# Shaping an antibody interface against ferrous iron transport protein A

The starting antibody Fv covers a helix and a neighbouring loop on ferrous iron transport protein A from Eubacteriales. This surface mixes acidic and basic side chains with small nonpolar patches.

Target sequence: MLKLNECAIGGRYVVDSVQVDEGITRRLEALGVNEGTPVNILNKKGSGSVIIKVRGTRLALGKRLSDGITVREEHGV

Starting binder: VH: EVQLQQSGPELVKPGASVKMSCKASGYTFTNKLMHWVKQKPGQGLEWIGYINTRSGDTKYNEKFKGKATLTSDKSSSTAYMELSSLTSEDSAVYYCARGGSGFYWGQGTLVTVSA VL: DIVMTQSPATLSVTPGDRVSLSCRASQSILSAVHWYRQKSHESPRLLIKYASTLVSGIPSRFSGSGSGSDFTLSINSVEPEDVGVYYCQNGLTVIETFGSGTKLEIK

Predicted starting complex, target first:
């Protein structure tokens, strides 16, 4: 299990859990960041932000959010 | 497969309390909120609240504060709801539901409050 | 609280009809609407999540559409087993709210 901010740029992962404030969790899940969803890591910024691609959409997640999301390597890859 | 097995029907007198259970299987119990929902006969669905099964934190619909108390036991993967000071208005089916991407529901617990 | 308004309250149809059930949120909930069918004496069953994603095991005659505040559940050819009450749910906010339901019955 990795935190989102521990992932390699260019890597492909699967969301395992979202452990942030429940209201924020709901909004992230509505945008496609939910258990079982593949994500690609596009970039990381010095501020701690992580840029991901999920369901064809690019999302910039700040440090607090990226610290609260865990992923696993895609099964069988 | 997600399964939620609820405790059996309850026939109780006004003024009493009742505690019902919801045993979960088929997923990691501590990864999802457990919700509770009331449905009076022939009526719609009314959300009572949830418990965060990892932290023990609860959130209640204001209508049910003081009426419902939610608890859980990680070791048995079981959530509980206690209803206090029962009246005829509390007669309903009560569902537990695993949260997340839509609800997965237990079979319901019928509570009948009768003098 | 986000109010979920369903219409019609009751829909009487003949098997084979194409039907559409409406659900409106009082403010935008993105695509975070979930749809359930409740058959008589049963618990609700999740049909569609996030407006349009069909849940595994649900027949392909069910579909969902919409975003923002206006959502539709469609059944392209109603079967007798589809009788029941259909509920939409706001899945965006921490406070959970359900529509009042649409009762689908067979003439």
């Amino acid at each position: 299990m990795l935190k989102l901010n521990e992932c390699a740029i260019g890597g492909r992962y699967v969301v395992d859990s979202v452990q942030v404030d429940e209201g924020i969790t709901r909004r992230l899940e509505a945008l496609g960041v939910n258990e079982g969803t593949p994500v690609n890591i596009l970039n990381k910024k010095g501020s701690g932000s992580v840029i991901i691609k999920v369901r064809g959409t690019r999302l910039a997640l700040g440090k607090r959010l990226s610290d609260g999301i865990t992923v696993r390597e895609e099964h069988g890859v | 497969e997600v399964q939620l097995q609820q405790s059996g029907p309850e026939l109780v007198k006004p003024g009493a309390s009742v505690k019902m259970s919801c045993k979960a299987s088929g997923y990691t119990f501590t990864n999802k909120l457990m919700h509770w929902v009331k449905q009076k006969p022939g009526q719609g669905l009314e959300w009572i609240g949830y418990i965060n099964t990892r932290s023990g934190d609860t959130k209640y619909n204001e209508k049910f504060k003081g009426k419902a108390t939610l608890t859980s036991d990680k070791s048995s993967s079981t959530a509980y709801m206690e209803l206090s000071s029962l009246t005829s208005e509390d007669s309903a089916v009560y569902y537990c539901a695993r949260g997340g991407s839509g609800f997965y529901w237990g079979q319901g617990t019928l509570v009948t409050v009768s003098a | 609280d986000i109010v979920m308004t369903q219409s019609p309250a009751t829909l009487s149809v003949t098997p084979g009809d194409r039907v559409s059930l409406s659900c409106r949120a009082s403010q935008s909930i993105l695509s975070a609407v979930h749809w359930y069918r409740q058959k008589s004496h049963e618990s609700p069953r999740l049909l569609i999540k996030y407006a349009s994603t069909l849940v595994s095991g649900i027949p392909s005659r069910f579909s969902g559409s919409g975003s923002g505040s206006d959502f539709t559940l469609s059944i392209n050819s109603v079967e007798p087993e589809d009788v029941g009450v259909y509920y939409c749910q706001n899945g965006l906010t921490v406070i959970e709210t359900f529509g009042s339901g649409t009762k689908l019955e067979i003439k």

Numbering is sequential along each chain. Binder residues carry the prefix VH or VL, and all others belong to the target. Every structure and outcome here is computed, and none has been checked by experiment.

At the start, VH Leu33, VH Tyr50 and VL Val94 pack against Glu22 of the helix. Arg26 pairs with VL Glu96 and hydrogen-bonds to the backbone of VL Gly91 and VL Thr93, while loop residue Glu35 pairs with VH Lys32. Each variant is made from, and compared with, the best design so far, called the template.

## 1. VL L30N

With VL L30N, the predicted association with the target deteriorates sharply. VL Leu30, in CDR-L1, only grazes Arg27, Ala30 and Leu31, and the variant cannot be placed reliably on the target. Such light contacts do not explain the loss, though leucine may help shape its own loop.

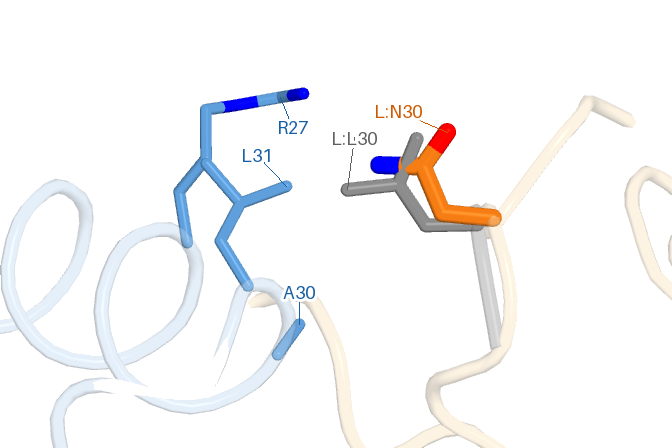
VL L30N overlaid on the template's pose near Arg27, Ala30 and Leu31, with the old side chain gray, the new one orange and target residues blue. Here and below, any dashes link polar atoms that lie close in one sampled model; the text follows the consensus of the predictions, so the two can differ.

## 2. VL E96D

Relative to the template, VL E96D is predicted to bind worse. VL Glu96, in CDR-L3, forms a salt bridge with Arg26, and the variant's pose is uncertain. Aspartate keeps the charge but is one methylene shorter, so it may reach the arginine less easily in this template.

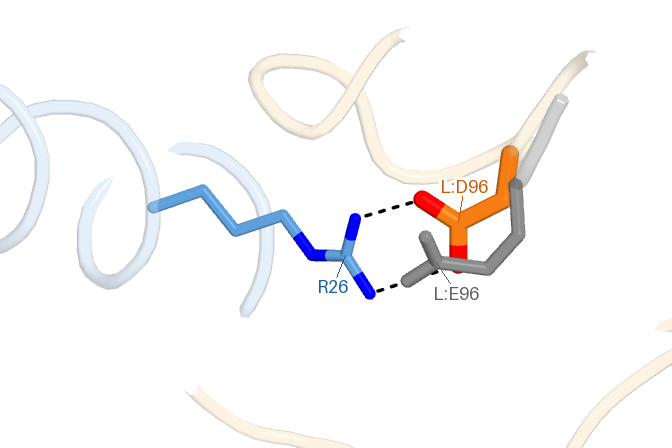
VL E96D beside Arg26.

## 3. VL Y50N

The VL Y50N variant's computed affinity is lower than the template's. VL Tyr50, in CDR-L2, lies against Glu29 and Ala30, whereas no dependable pose emerges with asparagine. A small amide probably cannot cover the helix as a broad ring does.

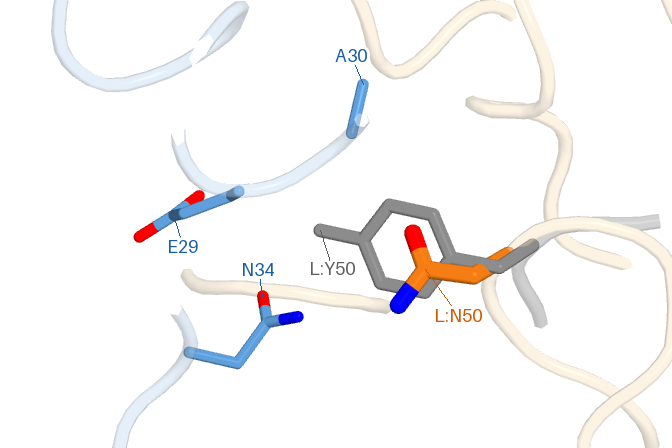
VL Y50N near Glu29, Ala30 and Asn34.

## 4. VH Y50L

VH Y50L greatly weakens the modelled association. VH Tyr50, in CDR-H2, packs against Glu22, and the leucine variant has no well-defined placement. Leucine lacks both the flat face and the hydroxyl that plausibly make tyrosine a good neighbour for glutamate.

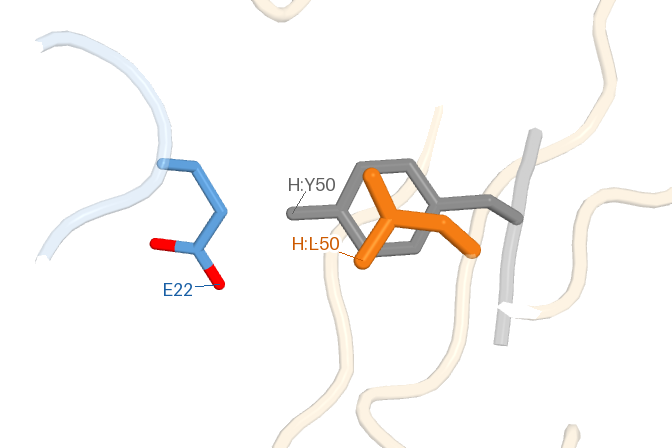
VH Y50L beside Glu22.

## 5. VH S101P and VL L30G

Together, VH S101P and VL L30G are expected to bind far worse than the template. VH Ser101, in CDR-H3, just brushes Asn34, and VL Leu30 lies lightly on the helix. The variant's pose is unresolved. Proline restricts a backbone and glycine loosens it, so either could disturb its loop.

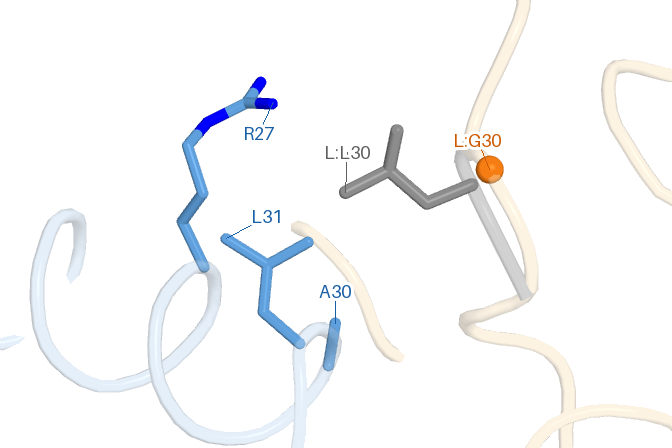
VL L30G overlaid on the template's pose near Arg27, Ala30 and Leu31.

## 6. VL E96H

Predicted affinity is lower for VL E96H than for the template. No trustworthy pose is found, but a mostly neutral histidine would be unable to replace the glutamate's salt bridge. Arg26 appears to prefer an acidic partner.

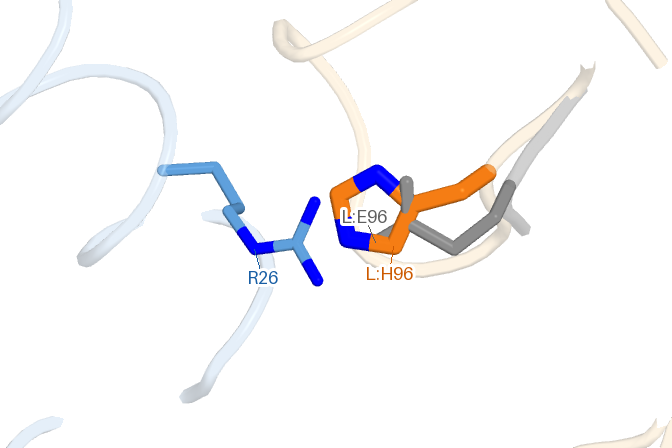
VL E96H overlaid on the template's pose beside Arg26.

## 7. VH L33R and VL Y50L

With VH L33R and VL Y50L, the computed association deteriorates. The mutations remove a CDR-H1 leucine that rests on Glu22 and the ring that covers Glu29 and Ala30. Arginine could in principle pair with Glu22, but the pose is too uncertain to show this, and the two effects cannot be separated.

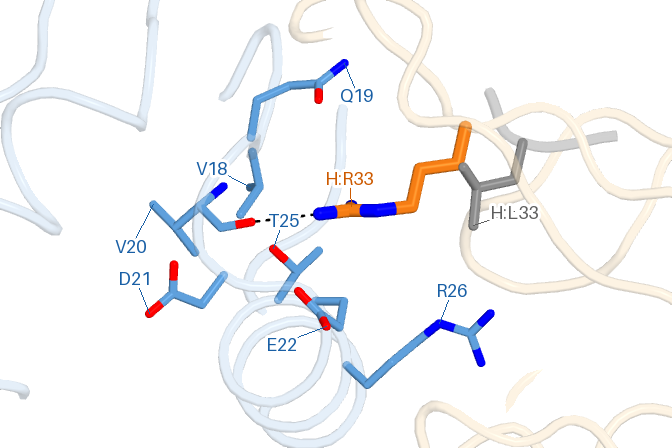
VH L33R near Gln19, Glu22, Thr25 and Arg26.

## 8. VH N31L and VH G100Y

The variant with VH N31L and VH G100Y is predicted to bind far better than the template. Neither original residue has a stable contact with the target. VH Tyr100, in CDR-H3, now packs against Ser17, Val18, Thr25, Glu29, Asn34 and Glu35 and hydrogen-bonds to the backbone of Val33. Its ring thus spans strand, helix and loop.

VH Leu31, in CDR-H1, lightly touches Met1, Asp16, Ser17, Gln19 and Thr70. Beside it, the VH Thr30 backbone gains a hydrogen bond to Gln19, and VH Lys32 gains packing and a salt bridge with Asp16. The wider footprint likely explains the gain, although the credit cannot be divided here. Both mutations enter the template.

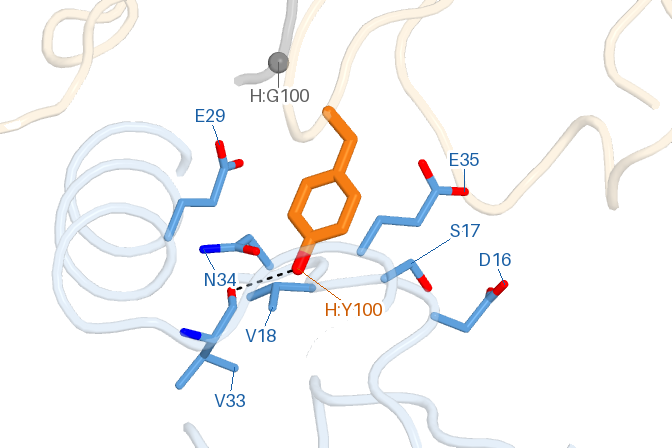
VH G100Y among Ser17, Val18, Glu29, Val33, Asn34 and Glu35.

## 9. VL E96D

On the updated template, VL E96D gives a much lower modelled affinity. VL Glu96 still pairs with Arg26, and the aspartate variant has no reliable pose. The shorter reach may again be costly, though the contacts do not account for the size of the drop.

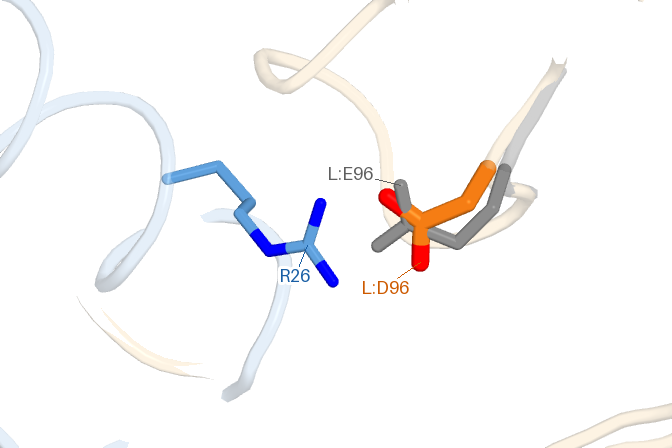
VL E96D overlaid on the template's pose beside Arg26.

## 10. VH L31H

With VH L31H, the predicted association falls off steeply. Histidine keeps none of the leucine's light contacts steadily. The VH Thr30 bond to Gln19 and the VH Lys32 contacts with Asp16 also disappear, despite a new bond from VH Tyr100 to the Glu35 backbone. Leucine seems to help seat all of CDR-H1 against the strand.

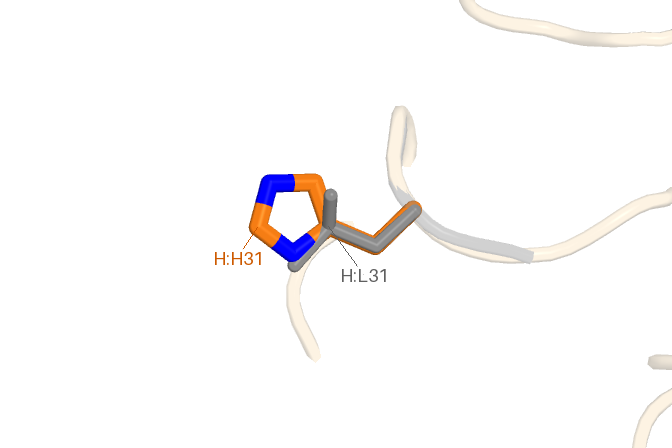
VH L31H with the template laid onto the variant's pose and no target residue close enough to draw.

## 11. VH L33G

Relative to the template, VH L33G is expected to bind better. The leucine's packing on Glu22 gives way to a hydrogen bond between the VH Gly33 backbone and Gln19. VH Asn52 now packs on Gln19, the VH Thr53 backbone bonds to it, and VH Tyr50 bonds to Glu22, while VL Leu92 loses its packing on Arg27. Removing the side chain probably lets Gln19 settle between CDR-H1 and CDR-H2. This variant becomes the template.

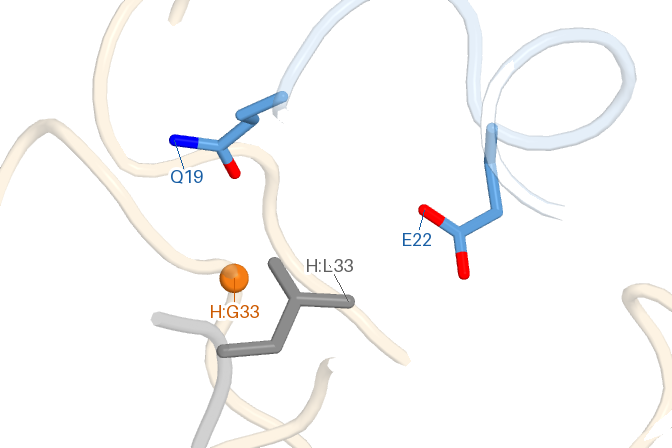
VH L33G near Gln19 and Glu22.

## 12. VL E96D

On the template carrying VH Gly33, VL E96D raises the computed affinity. Here VL Glu96 pairs with Arg26 but also lies close to the negatively charged Glu22. Aspartate keeps the salt bridge without that close approach, although VH Tyr50 loses its hydrogen bond to Glu22.

The same mutation fares badly in variants 2 and 9, so its value depends on context. VH L33G may shift the fit enough that reduced repulsion now matters more than reach. VL Asp96 is carried forward.

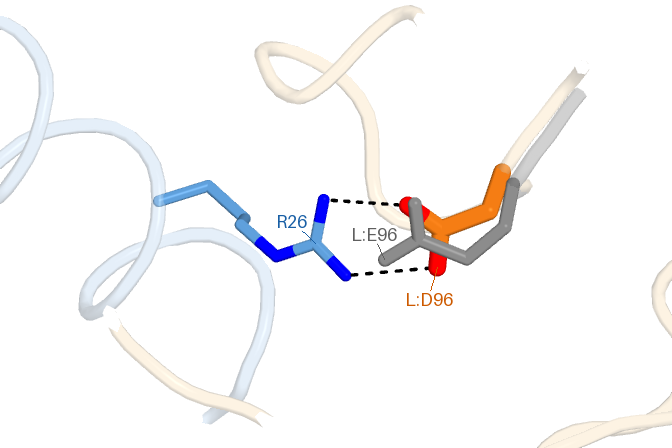
VL E96D beside Arg26.

## 13. VH Y100T

VH Y100T severely weakens the modelled association. The tyrosine packs across Ser17, Val18, Glu29, Asn34 and Glu35 and bonds to the backbone of Val33 and Glu35, whereas threonine offers only a hydrogen bond to Glu29. CDR-H1 also loses contacts with Ser17, Gln19 and Thr70. New contacts elsewhere with Glu22, Arg27 and Glu29 do not compensate, which suggests that the ring anchors this side of the interface.

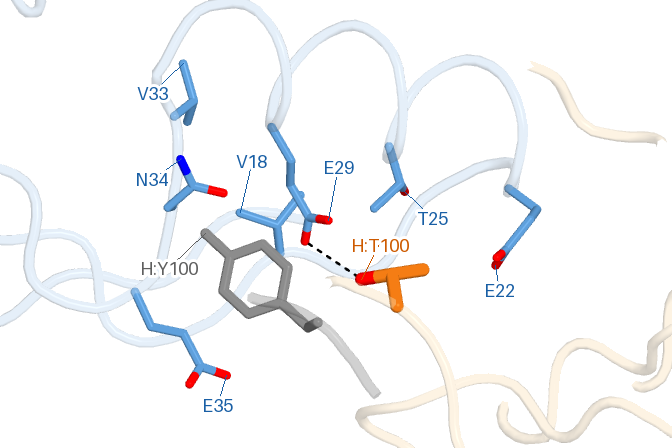
VH Y100T among Val18, Glu29, Val33, Asn34 and Glu35.

## 14. VL G91D

VL G91D is predicted to bind far worse than the template. VL Gly91, in CDR-L3, holds Arg26 through its backbone, and the variant finds no clear pose. An acid near arginine looks attractive, but it may crowd this spot, strain the loop or repel Glu29.

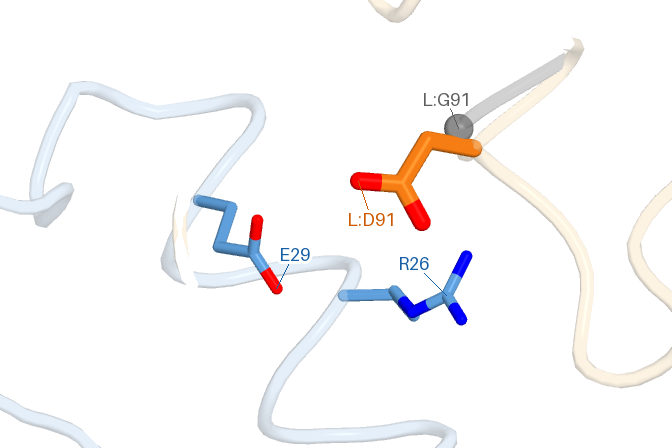
VL G91D overlaid on the template's pose near Arg26 and Glu29.

## 15. VL L92F

The VL L92F variant's expected affinity is about the same as the template's. VL Leu92, in CDR-L3, skims Arg26, Arg27 and Ala30, while phenylalanine packs on Ala30. This position seems to accept extra bulk without profiting from it, and the template keeps leucine.

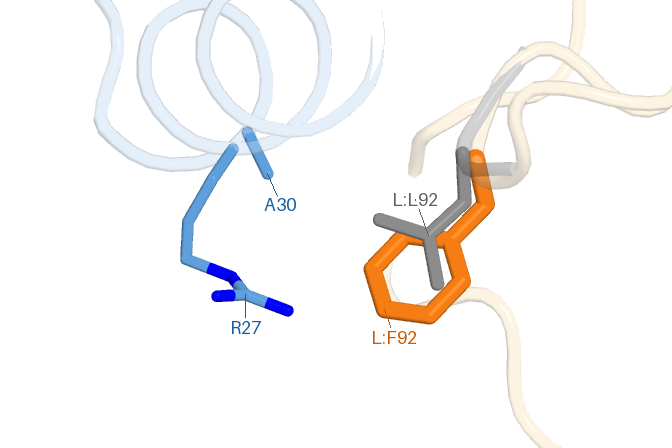
VL L92F near Arg27 and Ala30.

## 16. VH Y50H and VH T53L

With VH Y50H and VH T53L, the computed association deteriorates greatly, and the pose becomes uncertain. In CDR-H2, histidine offers Glu22 a smaller ring than tyrosine, and leucine lacks the hydroxyl through which VH Thr53 bonds to Gln19. Either change, or both, could be responsible.

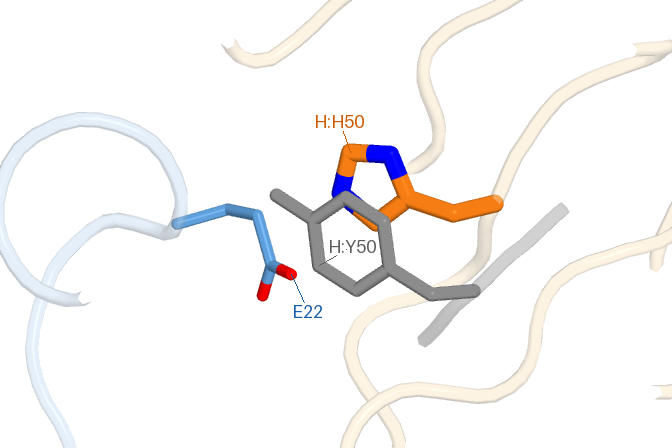
VH Y50H beside Glu22.

## 17. VL Y50R

Relative to the template, VL Y50R is predicted to bind worse. VL Tyr50 now hydrogen-bonds to Glu29 and packs on both Glu29 and Asn34. Arginine keeps only the Asn34 packing and forms no salt bridge with Glu29. As with asparagine, the loss of the ring is the likely cost.

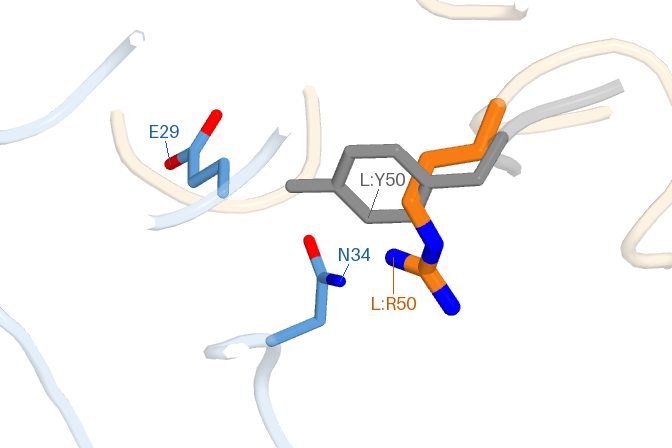
VL Y50R near Glu29 and Asn34.

## The resulting design and what the target wants

The best design is variant 12, which carries VH N31L, VH L33G, VH G100Y and VL E96D. It has a confidently modelled interface and is predicted to bind far better than the starting antibody.

Final binder: VH: EVQLQQSGPELVKPGASVKMSCKASGYTFTLKGMHWVKQKPGQGLEWIGYINTRSGDTKYNEKFKGKATLTSDKSSSTAYMELSSLTSEDSAVYYCARGYSGFYWGQGTLVTVSA VL: DIVMTQSPATLSVTPGDRVSLSCRASQSILSAVHWYRQKSHESPRLLIKYASTLVSGIPSRFSGSGSGSDFTLSINSVEPEDVGVYYCQNGLTVIDTFGSGTKLEIK

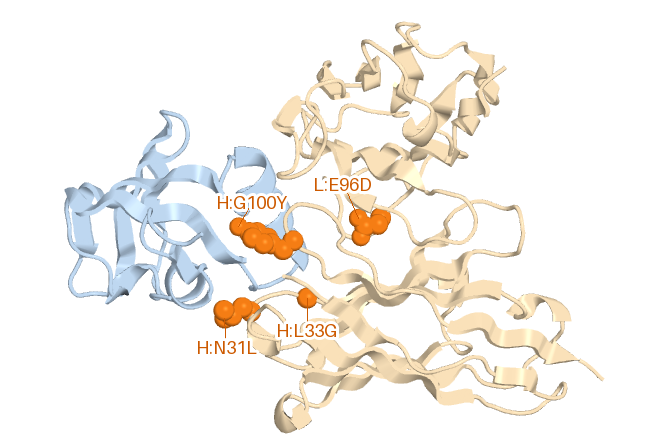
The whole final complex, with the target pale blue, the binder pale orange and side chains that differ from the start as orange spheres.

The predictions favor a binder that holds the helix, strand and loops together. Tyrosine at VH 100 bridges them, and leucine at VH 31 packs on Thr70. Glycine at VH 33 appears to leave room for Gln19, which also meets VH Thr30, VH Asn52 and VH Thr53. Glu35 pairs with VH Lys32 and VH Arg98.

Along the helix, the models favor tyrosine at VH 50 against Glu22 and at VL 50 against Glu29. Arg26 is best served by the backbone of VL Gly91 and VL Thr93 and by an acid at VL 96, with aspartate preferred only once VH Gly33 is present. VL 92 takes leucine or phenylalanine about equally.

The predictions argue against replacing any of these three tyrosines, putting histidine at VH 31 or VL 96, or exchanging VL Leu30 for a small or polar residue, however slight its contacts look. They also discourage adding a charge merely because an opposite one lies nearby, as with aspartate at VL 91 or arginine at VL 50.